# A nanobody against a Streptococcus IPExxxVDY family protein

Target sequence: MLGIELRIAINELVVIDRLLKLLDTSHQIDHSHFFYRNVDMDYSETINWKEYFSTPATGYLHLKRIFLGEYIEDAIIIISGNEDKVDFIIEFQAESLTNKEIKNIKNFILESDMSISDKDIEVFYEEY

Starting nanobody (numbered sequentially along the chain): QVQLQESGGGLVQPGGSLRLSCAASGRTSSRASLGWFRQAPGKGREFVASIKVRDGSTDYTDSVKGRFTISRDNAKNTMYLQMNNLKPEDTATYYCARNRRSVNLRGLQPLLHWGQGTQVTVSS

This is the structural model for those sequences.
């Protein structure tokens, strides 16, 4: 399992929608769970992220594929946060990556003209 | 398959203290979120406290701030809830819960991995 964790400042929540567009998710959602005040909702492009994270919240997207410089099958996106900060987590099955491959992933995200810096991106691998 | 087992519940007078334990069998991810929820009779399960394994950051519901402390012993793979200055309103079944990622546990009940629960009764 390879994971990418992005930290998003609460004053930069538009980045969430930009990331979802960058990853080419709009027609790839298999199912979703966006919990808000104890209600399980489906993902919607009309979600007001400021309202959603005005109380602690977590949403899940299960995607048939995403684009991360190349197409990746069966990915999970987790968007979790509160009024102070939001974490955007991308997970998919992969073998461990070389340093070059990690750099390519980071560069794909960094070159998207978002308010995200290298220090806000962590790529990790866990064996399952 | 990880199993969660709570212990340390009991009957206590108002103002008293209890320490709950949640032992996990098997590996806990360094990126996991762990927490305590409680359920009073006739009510839904509510968030009490959480701890993130990676950085030790904690979160508490307002009604327990300053009275309850969540902690973890990585070597024992055990999470604790120290409950001080207990009130009758704290009476509930307490459940430990886990998610394998560093996420906010509030409102995630259907997606959490649950223990079996331990009863805490605060009676005057």
């Amino acid at each position: 399992m390879l994971g990418i964790e992005l930290r998003i400042a609460i004053n930069e929540l538009v980045v969430i929608d930009r990331l979802l567009k960058l990853l080419d998710t709009s027609h790839q959602i298999d199912h979703s769970h966006f919990f808000y005040r104890n209600v399980d909702m489906d993902y919607s492009e009309t979600i007001n992220w400021k309202e959603y994270f005005s109380t602690p919240a977590t949403g899940y997207l299960h995607l048939k594929r995403i684009f991360l410089g190349e197409y990746i099958e069966d990915a999970i996106i987790i968007i979790s946060g509160n009024e102070d900060k939001v974490d955007f987590i991308i997970e998919f099955q992969a073998e461990s990556l070389t340093n070059k491959e990690i750099k390519n992933i980071k560069n794909f995200i960094l070159e998207s003209d978002m308010s995200i810096s290298d220090k806000d991106i962590e790529v990790f691998y866990e064996e399952y | 398959q990880v199993q969660l087992q709570e212990s340390g519940g009991g009957l206590v007078q108002p103002g008293g203290s209890l320490r709950l334990s949640c032992a996990a069998s098997g590996r806990t991810s360094s990126r996991a979120s762990l927490g305590w929820f409680r359920q009073a009779p006739g009510k839904g399960r509510e968030f009490v406290a959480s701890i993130k394994v990676r950085d030790g950051s904690t979160d508490y519901t307002d009604s327990v701030k300053g009275r309850f402390t969540i902690s973890r012993d990585n070597a024992k793979n055990t999470m604790y809830l120290q409950m001080n200055n207990l009130k009758p309103e704290d009476t509930a079944t307490y459940y430990c819960a886990r998610n394998r990622r560093s996420v906010n546990l509030r409102g995630l009940q259907p997606l959490l991995h649950w223990g079996q629960g331990t009863q805490v009764t605060v009676s005057s």

The structures and outcomes that follow are computed predictions, plausible but untested by experiment.

## The aromatic patch and the acidic strands

The binder's CDR3 residue Arg106 rests on target Pro56, and its Leu111 on target His33, Phe35 and Tyr60. Does Arg106Lys/Leu111Val tighten predicted binding? No, it is far weaker, and no reliable pose emerges. Valine may be too short for the aromatic patch, though either change could be responsible.

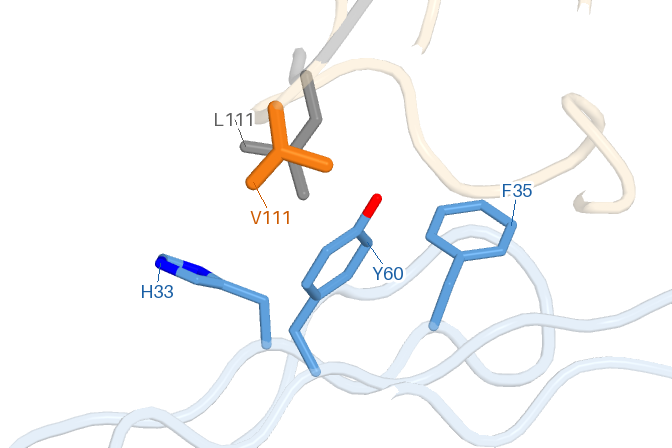
Leu111Val beside target His33, Phe35 and Tyr60, with the old side chain gray, the new one orange and target residues blue. In every panel, a dashed line is a polar contact in that particular model; the text goes by what most predictions agree on, which may be fewer bonds.

In CDR2, Arg54 forms a salt bridge with target Glu122. Does Arg54Lys make a better predicted binder? Yes, and this variant becomes the incumbent, the design to beat. Lysine bridges both Glu5 and Glu122, suggesting that its compact charged tip fits between these target acids.

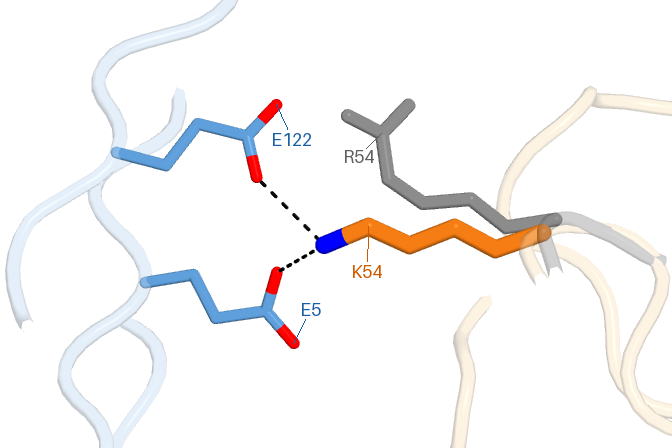
Arg54Lys with target Glu5 and Glu122.

In CDR3, Arg100 and Arg101 both pair with target Glu91, and Arg101 also meets target Ile78, Phe124 and Glu126. Is modelled complex formation favored or disfavored by Arg100Tyr/Arg101Phe? Strongly disfavored, with no dependable pose. The rings presumably cannot replace the salt bridges, although the two effects are not separated.

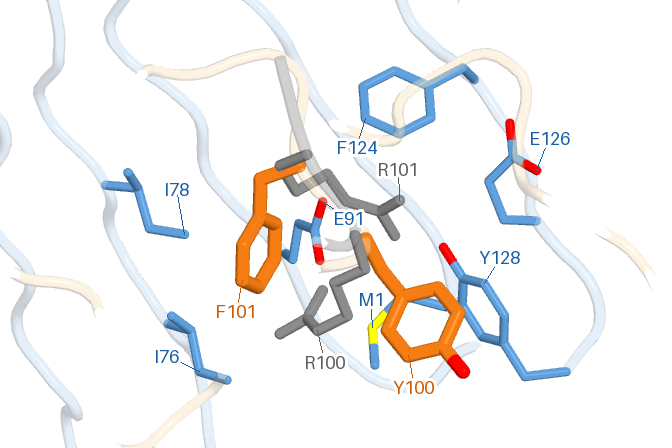
Arg100Tyr/Arg101Phe near target Ile78, Glu91, Phe124 and Glu126.

The binder's Pro110 lies against target Phe35. Is Pro110Phe expected to bind worse than the incumbent? Yes, far worse, and its placement is uncertain. The loop, as it stands, may not accommodate a large ring in place of rigid proline.

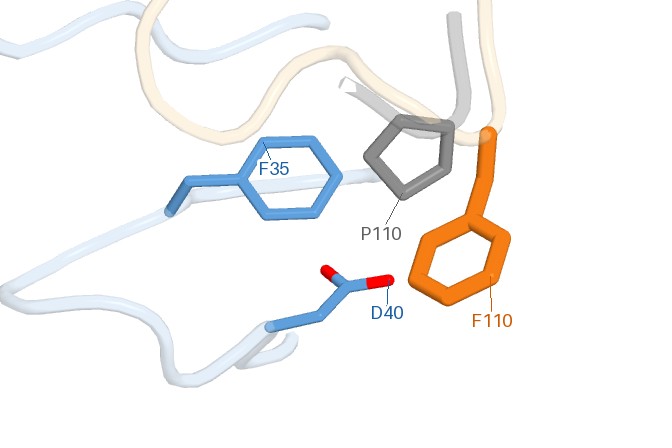
Pro110Phe with target Phe35 and Asp40.

How does predicted binding shift, if at all, when Arg100Glu reverses the binder charge paired with target Glu91? It falls steeply. Glu100 finds no lasting partner, neighboring Arg101 loses target Phe124 and Glu126, and binder Leu108 leaves target Phe35. Repulsion from Glu91 may unsettle this version of the loop.

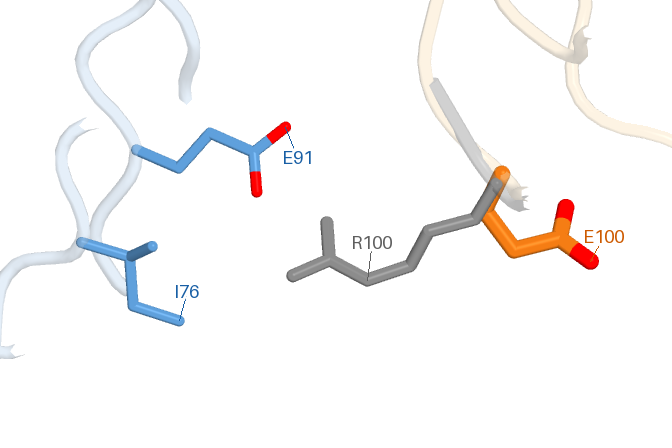
Arg100Glu with target Ile76 and Glu91.

## CDR1 and the span of CDR3

In CDR1, Arg31 bridges target Glu5 and Glu122 and leans on Phe124. In CDR3, Asn104 touches target Pro56 and hydrogen-bonds to Thr58, Ser80 and Gly81. Is Arg31Tyr/Asn104Arg predicted to bind more tightly than the incumbent? No, far more weakly, without a convincing pose. Lost salt bridges or a poorly fitting Arg104 could each explain this.

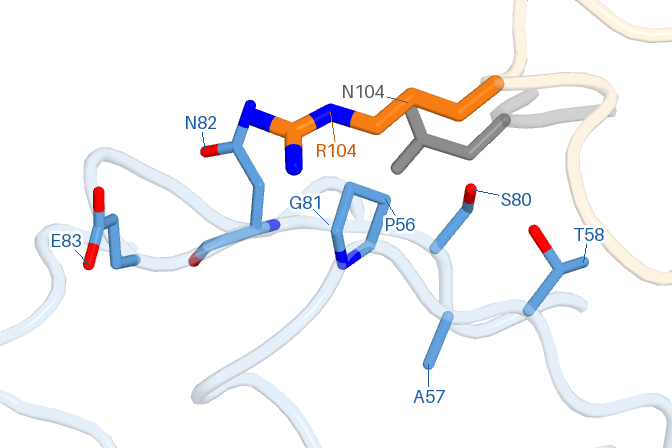
Asn104Arg, laid onto the earlier pose, near target Pro56, Thr58, Ser80 and Gly81.

The binder's Ser102 only grazes target Asp87 and Ile89. Does Ser102Met improve the binder? No, it is predicted to be much worse. Methionine brushes the same target residues plus Glu5, so the contacts do not explain the loss.

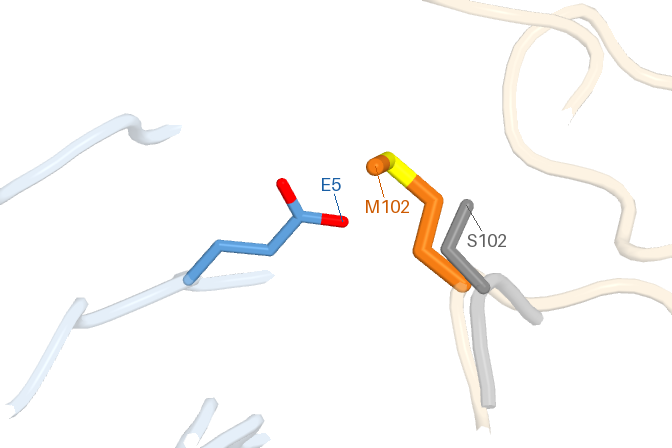
Ser102Met with target Glu5.

The binder's Ser30 skims target Glu126, while its Leu108 sits against target Phe35, Thr58 and Tyr60. Does Ser30Trp/Leu108Arg favor or disfavor the modelled complex? Neither appreciably, so the incumbent stays. Trp30 makes only glancing contact. Arg108 keeps Phe35 and bridges target Asp40 but leaves Thr58 and Tyr60, so gains and losses may cancel.

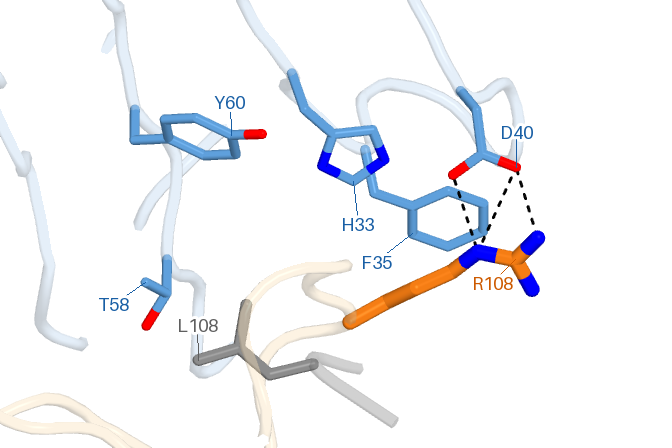
Leu108Arg among target Phe35, Asp40, Thr58 and Tyr60.

The binder's Asn99 hydrogen-bonds to target Tyr60, and its Arg101 bridges target Glu91 and Glu126. Is Asn99Ala/Arg101Tyr worse than the incumbent? Yes, predicted binding is weaker. Ala99 has no stable contact, while Tyr101 lies on target Ile78 and Ile89 and hydrogen-bonds to Glu91. That bond may be a poor substitute for charge pairing, but the alanine could also contribute.

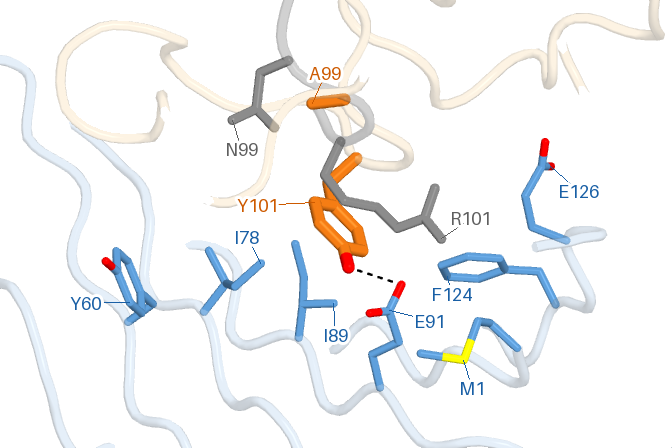
Asn99Ala/Arg101Tyr with target Tyr60, Ile78, Ile89 and Glu91.

## The surface around target Pro56 and Gly81

The binder's Asn104 hydrogen-bonds to the backbone of target Gly81, and its Pro110 touches target Phe35. Which way, if any, does Asn104Phe/Pro110Phe move predicted binding? Upward, and both changes are carried forward. Phe104 covers target Pro56, Gly81 and Asn82 while keeping its backbone bonds to Thr58 and Ser80. Phe110 settles on target His33 and Tyr60. Since Pro110Phe alone does badly, Phe104 makes the difference here, perhaps by seating the loop so that both rings fit.

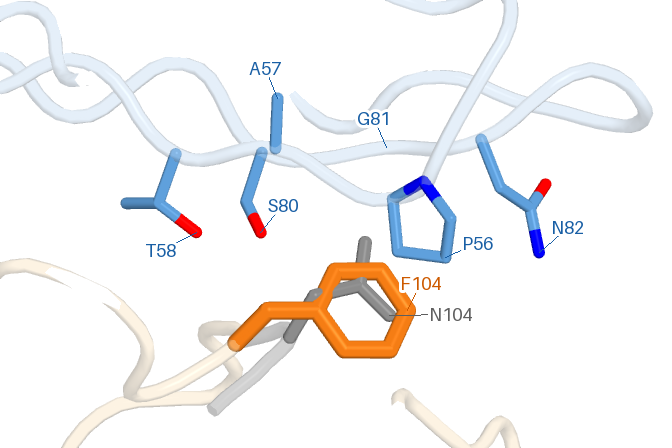
Asn104Phe with target Pro56, Gly81 and Asn82.

With the binder's Phe104 lying across target Pro56, Gly81 and Asn82, does Phe104Trp tighten computed binding? No, it is essentially unchanged, and phenylalanine stays. Tryptophan keeps those contacts and adds a hydrogen bond to the Gly81 backbone, while binder Val103 loses target Thr58. Either ring seems sufficient for this surface.

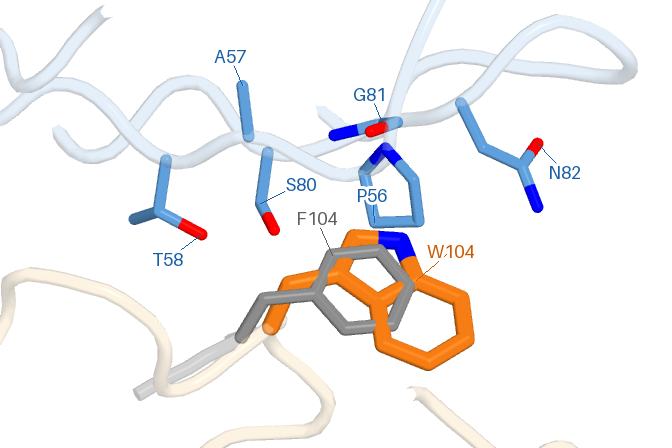
Phe104Trp with target Pro56, Thr58, Gly81 and Asn82.

Does Phe104Leu, replacing that same ring, make a better binder? No, the prediction is far worse and gives no trustworthy pose. Hydrophobicity alone appears insufficient: a flat aromatic face probably lies against proline and glycine better than a branched chain does.

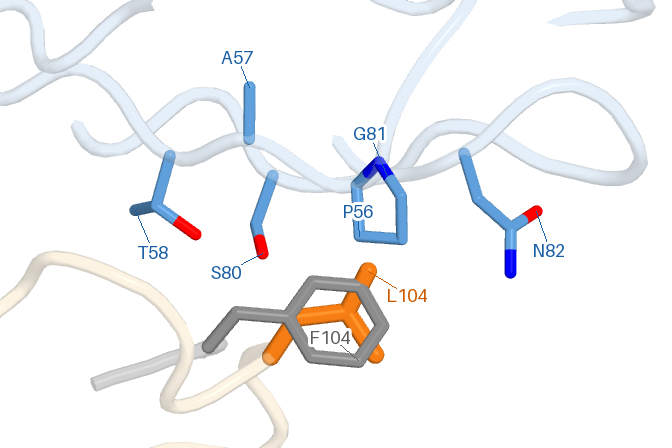
Phe104Leu with target Pro56, Gly81 and Asn82.

The incumbent's Arg106 now rests on target Phe35. How does Arg106Tyr shift expected binding, if at all? Downward. The binder moves, with Tyr106 meeting target Pro56, Ala57 and Gly81 and hydrogen-bonding to Thr58 and Asn82. Binder Lys54 and Asp55 lose their respective salt bridges to target Glu5 and Lys85, which may outweigh the local gains.

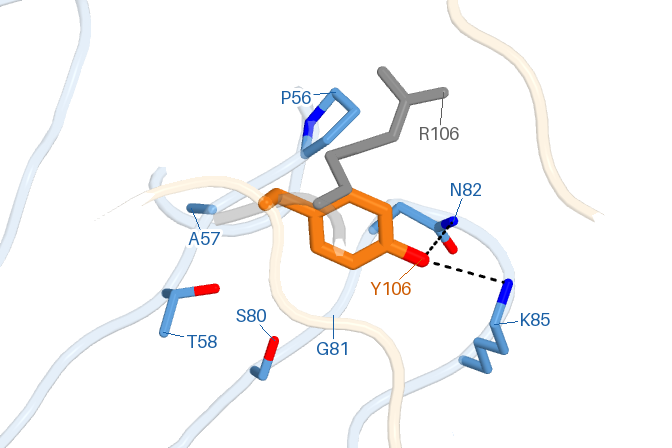
Arg106Tyr, with the old binder laid onto the new pose, near target Pro56, Ala57, Gly81 and Asn82.

## Around target Glu91 and the interface margins

The binder's Arg100 still pairs with target Glu91. Is modelled complex formation favored or disfavored by Arg100Glu in this incumbent? Favored, and the change is kept. Glu100 gives up the salt bridge and lies against target Tyr128. The same change is very costly before Phe104 and Phe110 arrive, so those rings may reposition the loop and give glutamate somewhere to sit.

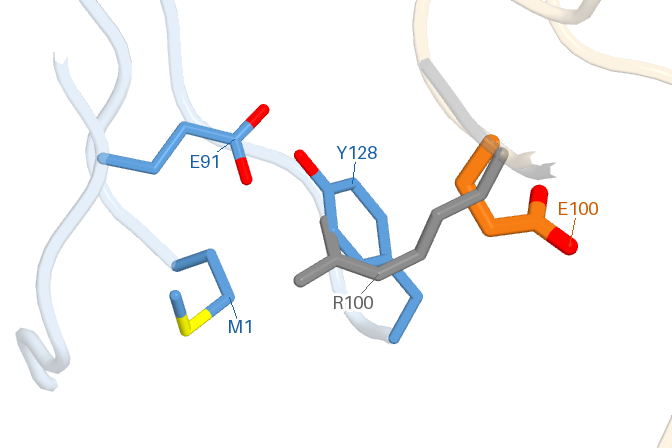
Arg100Glu with target Met1, Glu91 and Tyr128.

The binder's Arg101 bridges target Glu91 and touches Ile78 and Tyr128, while its Phe104 covers target Pro56, Gly81 and Asn82. Is Arg101Lys/Phe104Asn a worse predicted binder than the incumbent? Yes, by a wide margin, with no settled pose. Asn104 with Phe110 recreates an earlier poor combination, so the lysine's own effect is unknown.

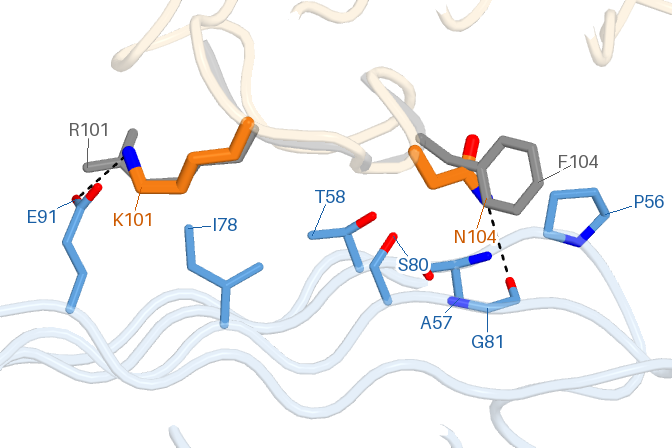
Arg101Lys/Phe104Asn with target Pro56, Ile78, Gly81 and Glu91.

Neither Val53 in CDR2 nor Leu112 in CDR3 consistently touches the target. Does Val53Gly/Leu112Asp tighten predicted binding? Yes, and the variant becomes the incumbent. The new residues also lack lasting contacts, but binder Asp55 gains a salt bridge to target Arg7, and binder Arg27 bonds to the backbone of target Glu127. Against that, binder Lys52 nears the like charge of Arg7, and CDR3 loses contacts with target Phe35 and Tyr60. The benefit is probably indirect, perhaps through loop shape, and cannot be assigned to either change.

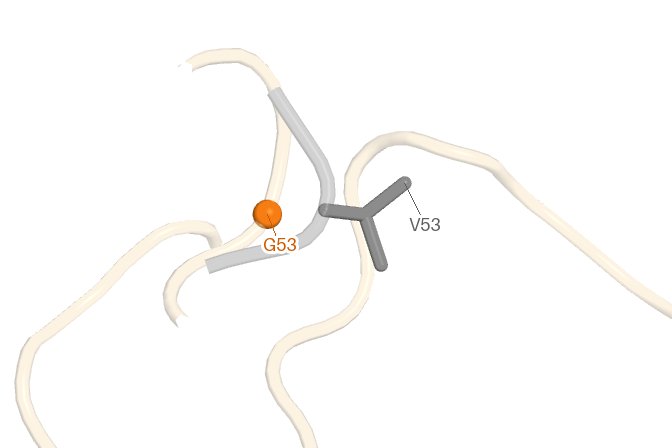
Val53Gly, with no target residue close enough to be drawn.

## The whole interface

The best design carries Val53Gly/Arg54Lys/Arg100Glu/Asn104Phe/Pro110Phe/Leu112Asp. It is predicted to bind far better than the starting nanobody, and its interface is modelled with confidence.

Final sequence: QVQLQESGGGLVQPGGSLRLSCAASGRTSSRASLGWFRQAPGKGREFVASIKGKDGSTDYTDSVKGRFTISRDNAKNTMYLQMNNLKPEDTATYYCARNERSVFLRGLQFLDHWGQGTQVTVSS

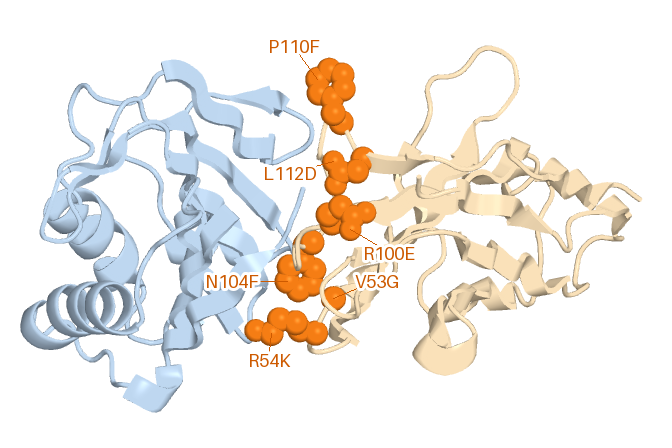
The final complex, with the target pale blue, the binder pale orange and side chains that differ from the start as orange spheres.

The predictions favor a binder that meets the target's acidic strands with positive charge: Arg31 and Lys54 at target Glu5 and Glu122, and Arg101 at target Glu91. Of these, only the preference for lysine over arginine at 54 is tested alone. They also favor phenylalanine or tryptophan at binder position 104, lying over target Pro56, Gly81 and Asn82 with its backbone bonded to Thr58 and Ser80.

Other choices depend on context. Binder Phe110 fares well only alongside an aromatic residue at 104, and Glu100 helps only in the design carrying both rings. The predictions argue against leucine at binder position 104, methionine at 102 and tyrosine at 106, where new local contacts come at the expense of the CDR2 salt bridges.